Student: The target is a RelE/ParE family toxin from a Streptomycetaceae type II toxin-antitoxin system: MSRYRITYAPPADATLAKMTGAEIFRAAVAATIGTDPYGHGSTPVRGDRDRREATVHQAFLRYVISPSVLTVTVVRLITID
The binder is a nanobody, starting as: QLQLVESGGGLVQAGGSLRLSCTASGRTILMGWFRQGPGKEREFVALIVVATGHTYYADSVKGRFTISRDNAKNTLYLQMNSLKSEDTAVYYCAALTPANLLHMNGFYWGKGTRVTVSS

Backbone model:
């Protein structure tokens, strides 16, 4: 059970659906962002502590943390080849 | 550098069971198993998130294989039941460490353990 639930909102969900190795990627996000969404080299977007960007498994993510419900919502996902 | 040592491979009849083990020399955040069959590319089998115990499986092994981990021994297991000839492969232990979080440059790999499933 992850510490934070990870959800993927449009358009990130569509990007994930097309990704080769999507299950490996989901596991990597759960192991990193899901255990500490404020760490792992992530940076806040325009000073908003709960809106962050990070790179995980050669993909760029922008996500929103909802700490009161222990949920991370990935709102943007860009694969890096 | 992280070292991963697999054991438990061997020859087994179709329908049989094996348990693979992998011991890690250091801290890991994600561990799992991949396999490479004769003439095939290496493929994902199963992953476990170390901190939470969440598991992920390839469709081809769901319901037959179980990944688990003993935190005290820093040891990863793969229980393989209802084995089929298509499960014949070299099985590799794989792991990510905390040091590679930002870049996620790929897994550390063990040397592999051979599993042969005879008809």
């Amino acid at each position: 059970m992850s510490r934070y639930r990870i959800t993927y909102a449009p358009p990130a969900d569509a990007t994930l659906a097309k990704m080769t190795g999507a299950e490996i990627f989901r596991a990597a996000v759960a192991a990193t962002i899901g255990t500490d969404p404020y760490g792992h080299g992530s940076t806040p977007v325009r000073g908003d502590r709960d809106r962050r960007e990070a790179t995980v498994h050669q993909a760029f993510l922008r996500y929103v943390i909802s700490p009161s419900v222990l949920t991370v919502t990935v709102v943007r996902l860009i694969t890096i080849d | 550098q992280l070292q991963l040592v697999e054991s438990g491979g061997g020859l087994v009849q179709a329908g049989g069971s094996l348990r693979l083990s992998c011991t890690a020399s250091g801290r890991t955040i994600l561990m799992g198993w991949f396999r490479q069959g004769p003439g095939k590319e290496r493929e994902f089998v199963a992953l476990i998130v170390v901190a939470t115990g969440h598991t992920y499986y390839a469709d081809s092994v769901k319901g037959r294989f179980t990944i688990s981990r003993d935190n005290a021994k820093n040891t990863l297991y793969l229980q393989m039941n209802s084995l089929k000839s298509e499960d014949t492969a070299v099985y590799y232990c794989a792991a990510l460490t905390p040091a590679n979080l930002l870049h996620m440059n790929g897994f550390y790999w063990g040397k592999g353990t051979r599993v042969t499933v005879s008809s």
How does it sit?

Tutor: Structures and binding changes here are computed rather than measured, and numbering is sequential, not an antibody scheme. Binder Leu30, Phe34, Phe44, Leu47, Val49, Tyr56 and Phe107 cover a target helix bearing Ile24, Arg26, Ala27, Ala28, Ala30 and Ala31. Binder Leu101, Leu102 and Met104 reach the area around target Thr32, His40 and His57.

Student: Is Met104Pro a gain, loss, or wash?

Tutor: A large predicted loss. Methionine rests against target Thr32, Val56 and His57; with proline, no reliable binding arrangement emerges. Its shorter reach and constrained backbone may be hard to accommodate in this design.

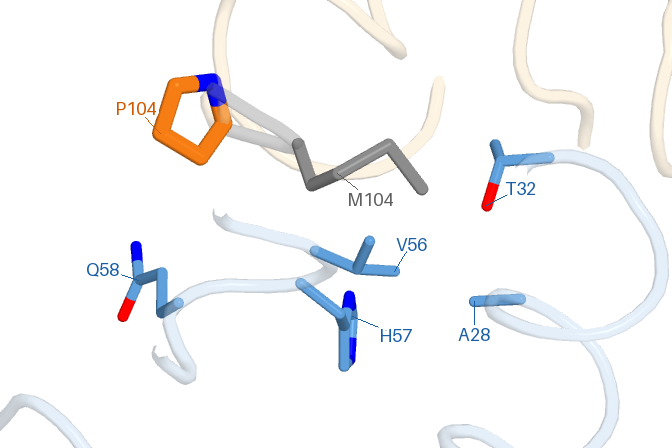
Met104Pro overlaid on the earlier pose, with the old side chain gray, the new orange, and target Ala28, Thr32, Val56, His57 and Gln58 blue. The close-ups each come from a single predicted structure, whose polar contacts are dashed; the description keeps to bonds found in a majority of the models.

Student: Should His54Glu/Met104Pro bind worse than the start?

Tutor: No, it is predicted to bind better, and both mutations carry forward. His54 has no stable contact, while Glu54 grazes target Ala30; Pro104 only brushes target His57 and Gln58. Since proline alone fares badly, His54Glu makes the difference, though these faint contacts don't explain why.

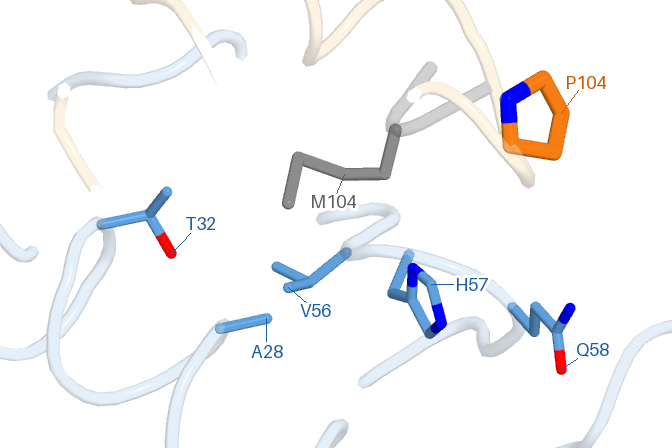
Met104Pro beside target Thr32, Val56, His57 and Gln58.

Student: With Tyr56Gly, is binding increased, decreased, or unchanged?

Tutor: Sharply decreased, in the prediction. Tyrosine lies against target Arg26 and Ala27. Glycine leaves the pose uncertain, probably because no side chain remains to cover them.

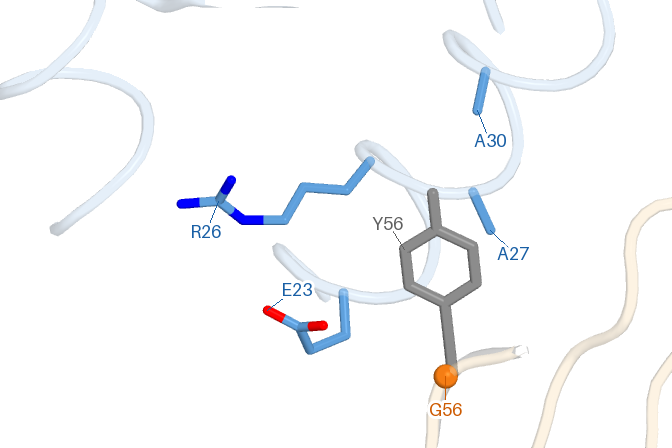
Tyr56Gly overlaid on the earlier pose, near target Arg26 and Ala27.

Student: Quick check on Tyr56Trp/Leu96Arg: gain, loss, or wash?

Tutor: A large modelled loss, with no dependable pose. Tryptophan may crowd target Arg26 and Ala27, while arginine brings charge where Leu96 skims target Ala28. Either or both could be responsible.

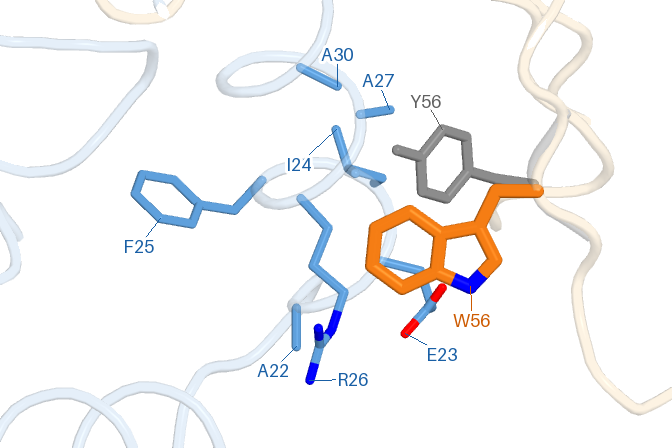
Tyr56Trp overlaid on the earlier pose, near target Glu23, Arg26 and Ala27.

Student: Should Leu47Tyr bind worse than the best design so far?

Tutor: Yes, far worse is the prediction. Leucine fits against target Ile24 and Ala27. Tyrosine gives no convincing complex, perhaps because its ring is too bulky there.

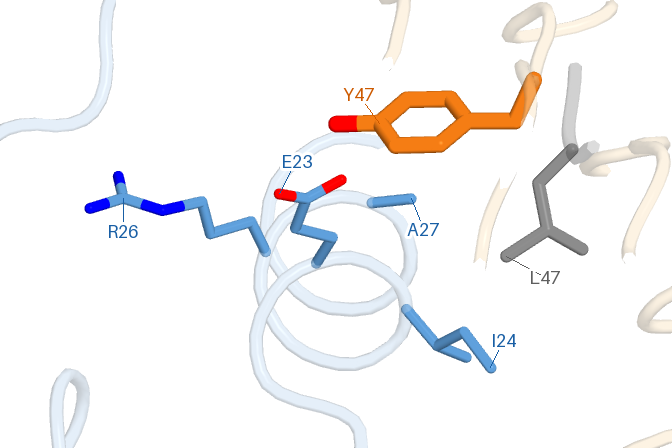
Leu47Tyr beside target Glu23, Ile24, Arg26 and Ala27.

Student: How would you classify binding with Leu47Val?

Tutor: Predicted to be greatly decreased, with the pose unresolved. Valine is still hydrophobic but may fall short of target Ile24 and Ala27. Together with tyrosine, it suggests that leucine's particular shape matters.

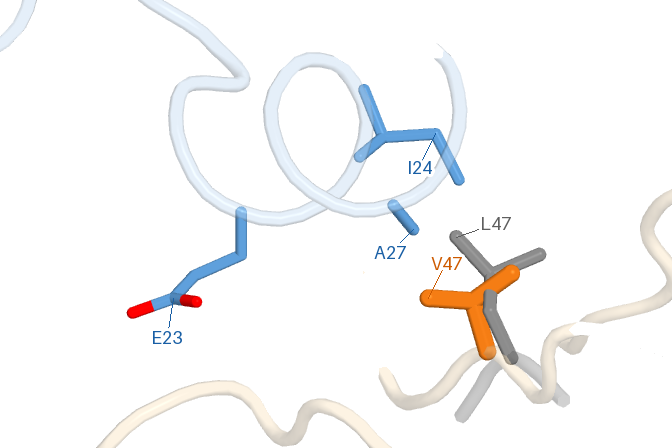
Leu47Val beside target Glu23, Ile24 and Ala27.

Student: Gain, loss, or wash for Val49Thr?

Tutor: A large computed loss. Valine contacts target Ala31, and the threonine candidate cannot be placed reliably. The shapes are similar, so the likely cost is a hydroxyl replacing a methyl against a nonpolar surface.

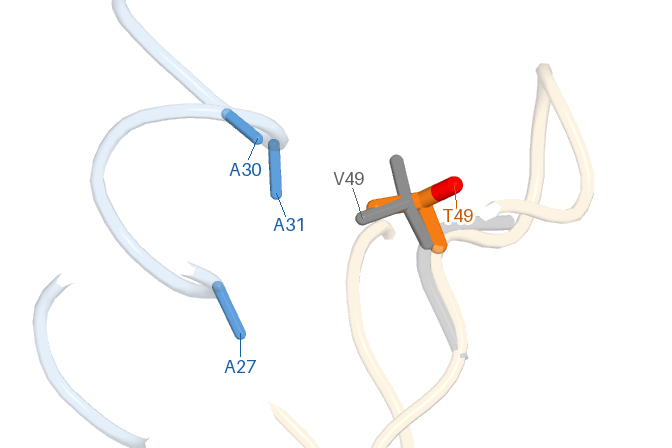
Val49Thr overlaid on the earlier pose, near target Ala27, Ala30 and Ala31.

Student: Would Leu102Ser weaken binding?

Tutor: No, it is expected to strengthen it, and it is kept. Leu102 touches target His40 and Gly41 in the start, but by now has no steady partner. Serine just grazes target Gln58, which explains little; a small polar residue may suit a loosely packed position.

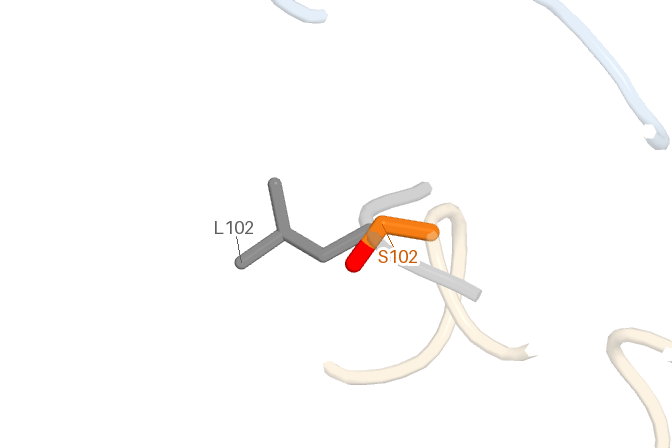
Leu102Ser, with no target residue near enough to draw.

Student: Does Phe107Met increase binding, decrease it, or neither?

Tutor: Predicted binding decreases steeply. Phenylalanine now spans target Ile24 and His57, linking helix and loop. Methionine yields no trustworthy pose, suggesting that a flexible chain cannot replace the flat ring.

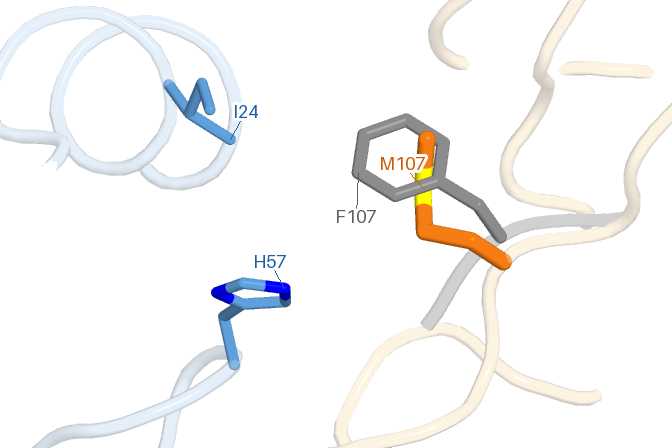
Phe107Met beside target Ile24 and His57.

Student: And Tyr56Asn: gain, loss, or wash?

Tutor: A large predicted loss, with the placement uncertain. Small, polar asparagine probably cannot cover target Arg26 and Ala27 as tyrosine does. With glycine's result, that points to the value of the ring.

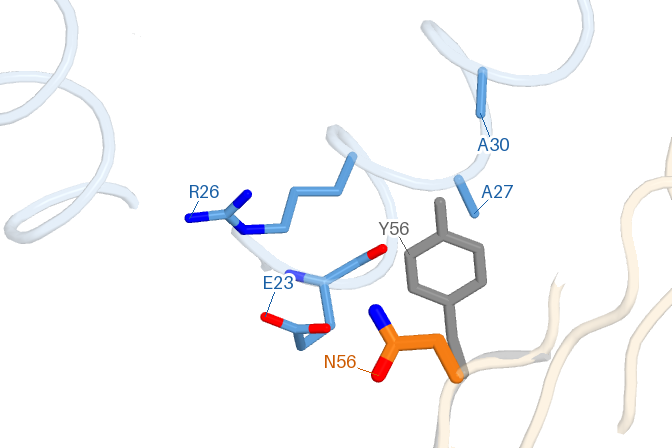
Tyr56Asn overlaid on the earlier pose, near target Arg26 and Ala27.

Student: Should Glu54Leu bind worse?

Tutor: Yes, much worse, as modelled. In the best design so far, Glu54 forms a salt bridge with target Arg3. Uncharged leucine cannot, which plausibly explains why no clear pose remains.

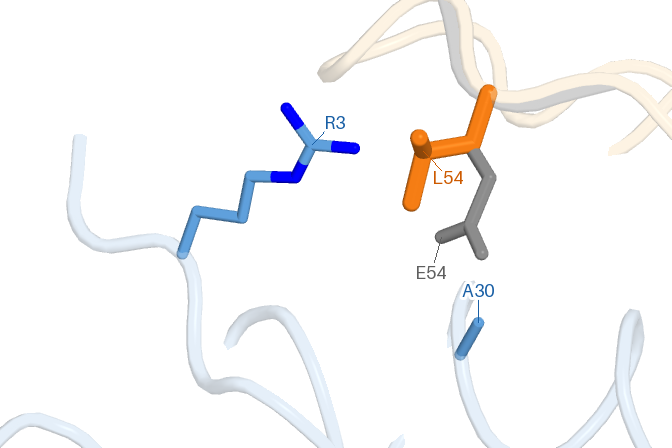
Glu54Leu overlaid on the earlier pose, near target Arg3 and Ala30.

Student: Classify binding with Leu30Phe: increased, decreased, or unchanged?

Tutor: Greatly decreased, by prediction. Leucine nestles against target Ala27, Ala28 and Ala31. Alanines let a partner come close to the helix backbone, so a rigid ring may lack room, and this candidate has no reliable fit.

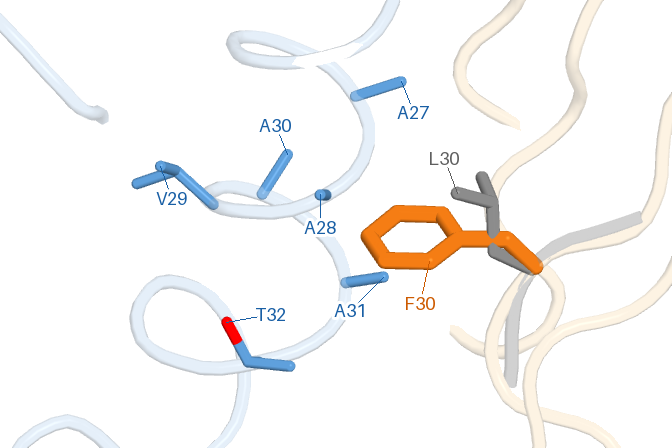
Leu30Phe overlaid on the earlier pose, near target Ala27, Ala28 and Ala31.

Student: Is Leu101Phe a gain, loss, or wash?

Tutor: A large predicted gain, and it carries forward. Phenylalanine keeps leucine's contacts with target Thr32 and His40 and adds target Val56. Its backbone hydrogen-bonds to that of target His57, and binder Pro104 gains a backbone hydrogen bond to the same residue. The larger ring may fill spare space and settle the binder's loop against the target's.

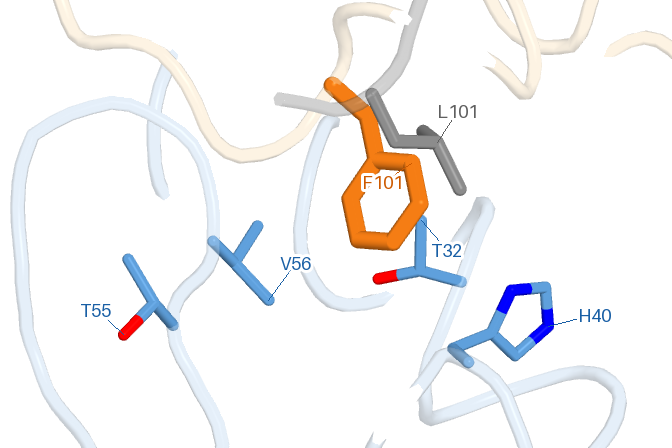
Leu101Phe beside target Thr32, His40, Thr55 and Val56.

Student: Should Leu47Asn/Phe107Val bind worse than that design?

Tutor: Yes, it is predicted to be far worse, with no credible pose. Both original residues cover target Ile24, with Leu47 also meeting target Ala27 and Phe107 target His57. Added polarity and reduced size probably erode that packing, though their effects cannot be separated.

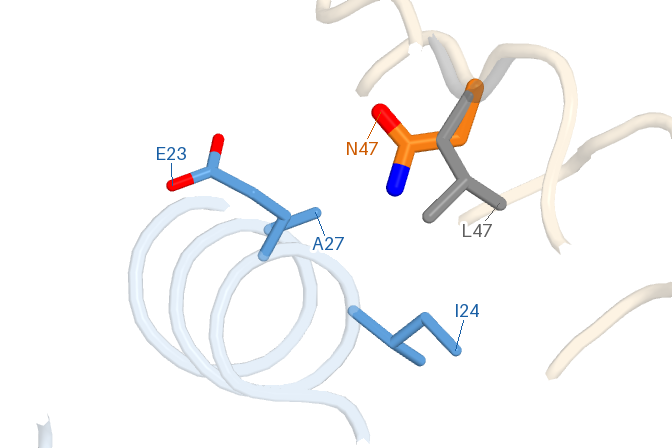
Leu47Asn overlaid on the earlier pose, near target Glu23, Ile24 and Ala27.

Student: Does binding rise, fall, or hold with Thr52Arg?

Tutor: Computed binding falls sharply. Threonine leans on target Arg3, whereas arginine leaves the complex ill-defined. A long, positive side chain could repel Arg3 and disturb its pairing with binder Glu54.

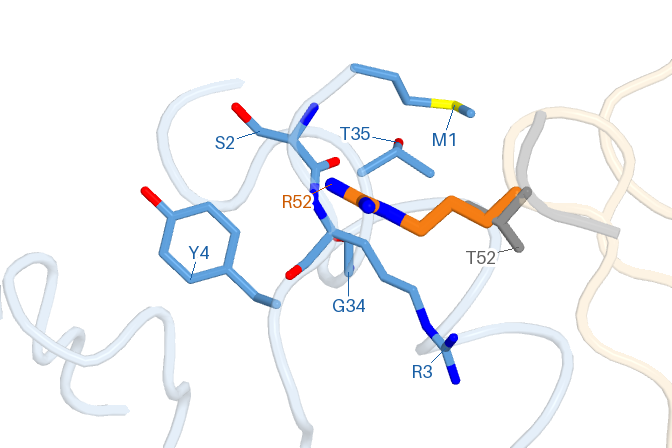
Thr52Arg overlaid on the earlier pose, near target Met1, Arg3 and Thr35.

Student: His103Leu/Pro104Thr: gain, loss, or wash?

Tutor: A large predicted loss. His103 brushes target His57, and leucine adds only a light touch on target Gln58. Thr104 loses proline's backbone hydrogen bond to His57 and its packing against Gln58, while binder Ser102 loses the contact it has acquired with target Thr55. Proline may now be holding the loop in shape, but neither mutation is seen alone.

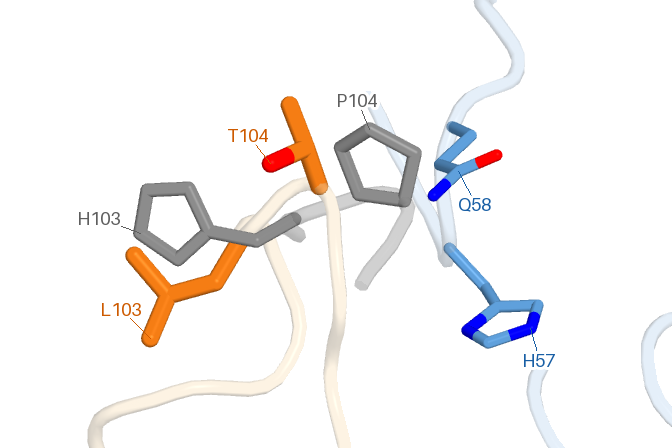
His103Leu/Pro104Thr beside target His57 and Gln58.

Student: Which design is best overall?

Tutor: His54Glu/Leu101Phe/Leu102Ser/Met104Pro, predicted to bind far better than the start: QLQLVESGGGLVQAGGSLRLSCTASGRTILMGWFRQGPGKEREFVALIVVATGETYYADSVKGRFTISRDNAKNTLYLQMNSLKSEDTAVYYCAALTPANFSHPNGFYWGKGTRVTVSS

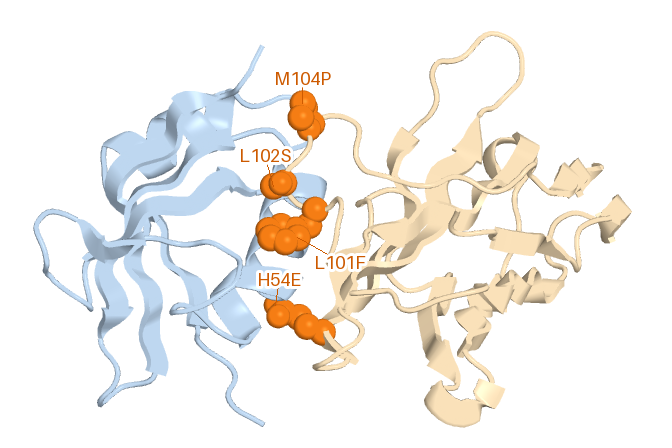
The final complex, with the target pale blue, the binder pale orange and side chains differing from the start as orange spheres.

Student: What does this target want from a binder?

Tutor: The predictions favor closely fitted hydrophobic side chains on its alanine-rich helix: binder Leu30, Leu47 and Val49, with aromatic Tyr56 and Phe107. Binder Phe34 and Phe44 also cover target Ile24, though no candidate varies them. Near target Arg3, they favor negative Glu54 and compact Thr52. Around target Val56 and His57, they favor aromatic Phe101, small polar Ser102 and Pro104, with proline faring well only alongside Glu54.

They argue against extra bulk at binder position 30, a larger or smaller residue at 47, polarity at 49, positive charge at 52, removing the acid at 54, and losing the rings at 56 and 107.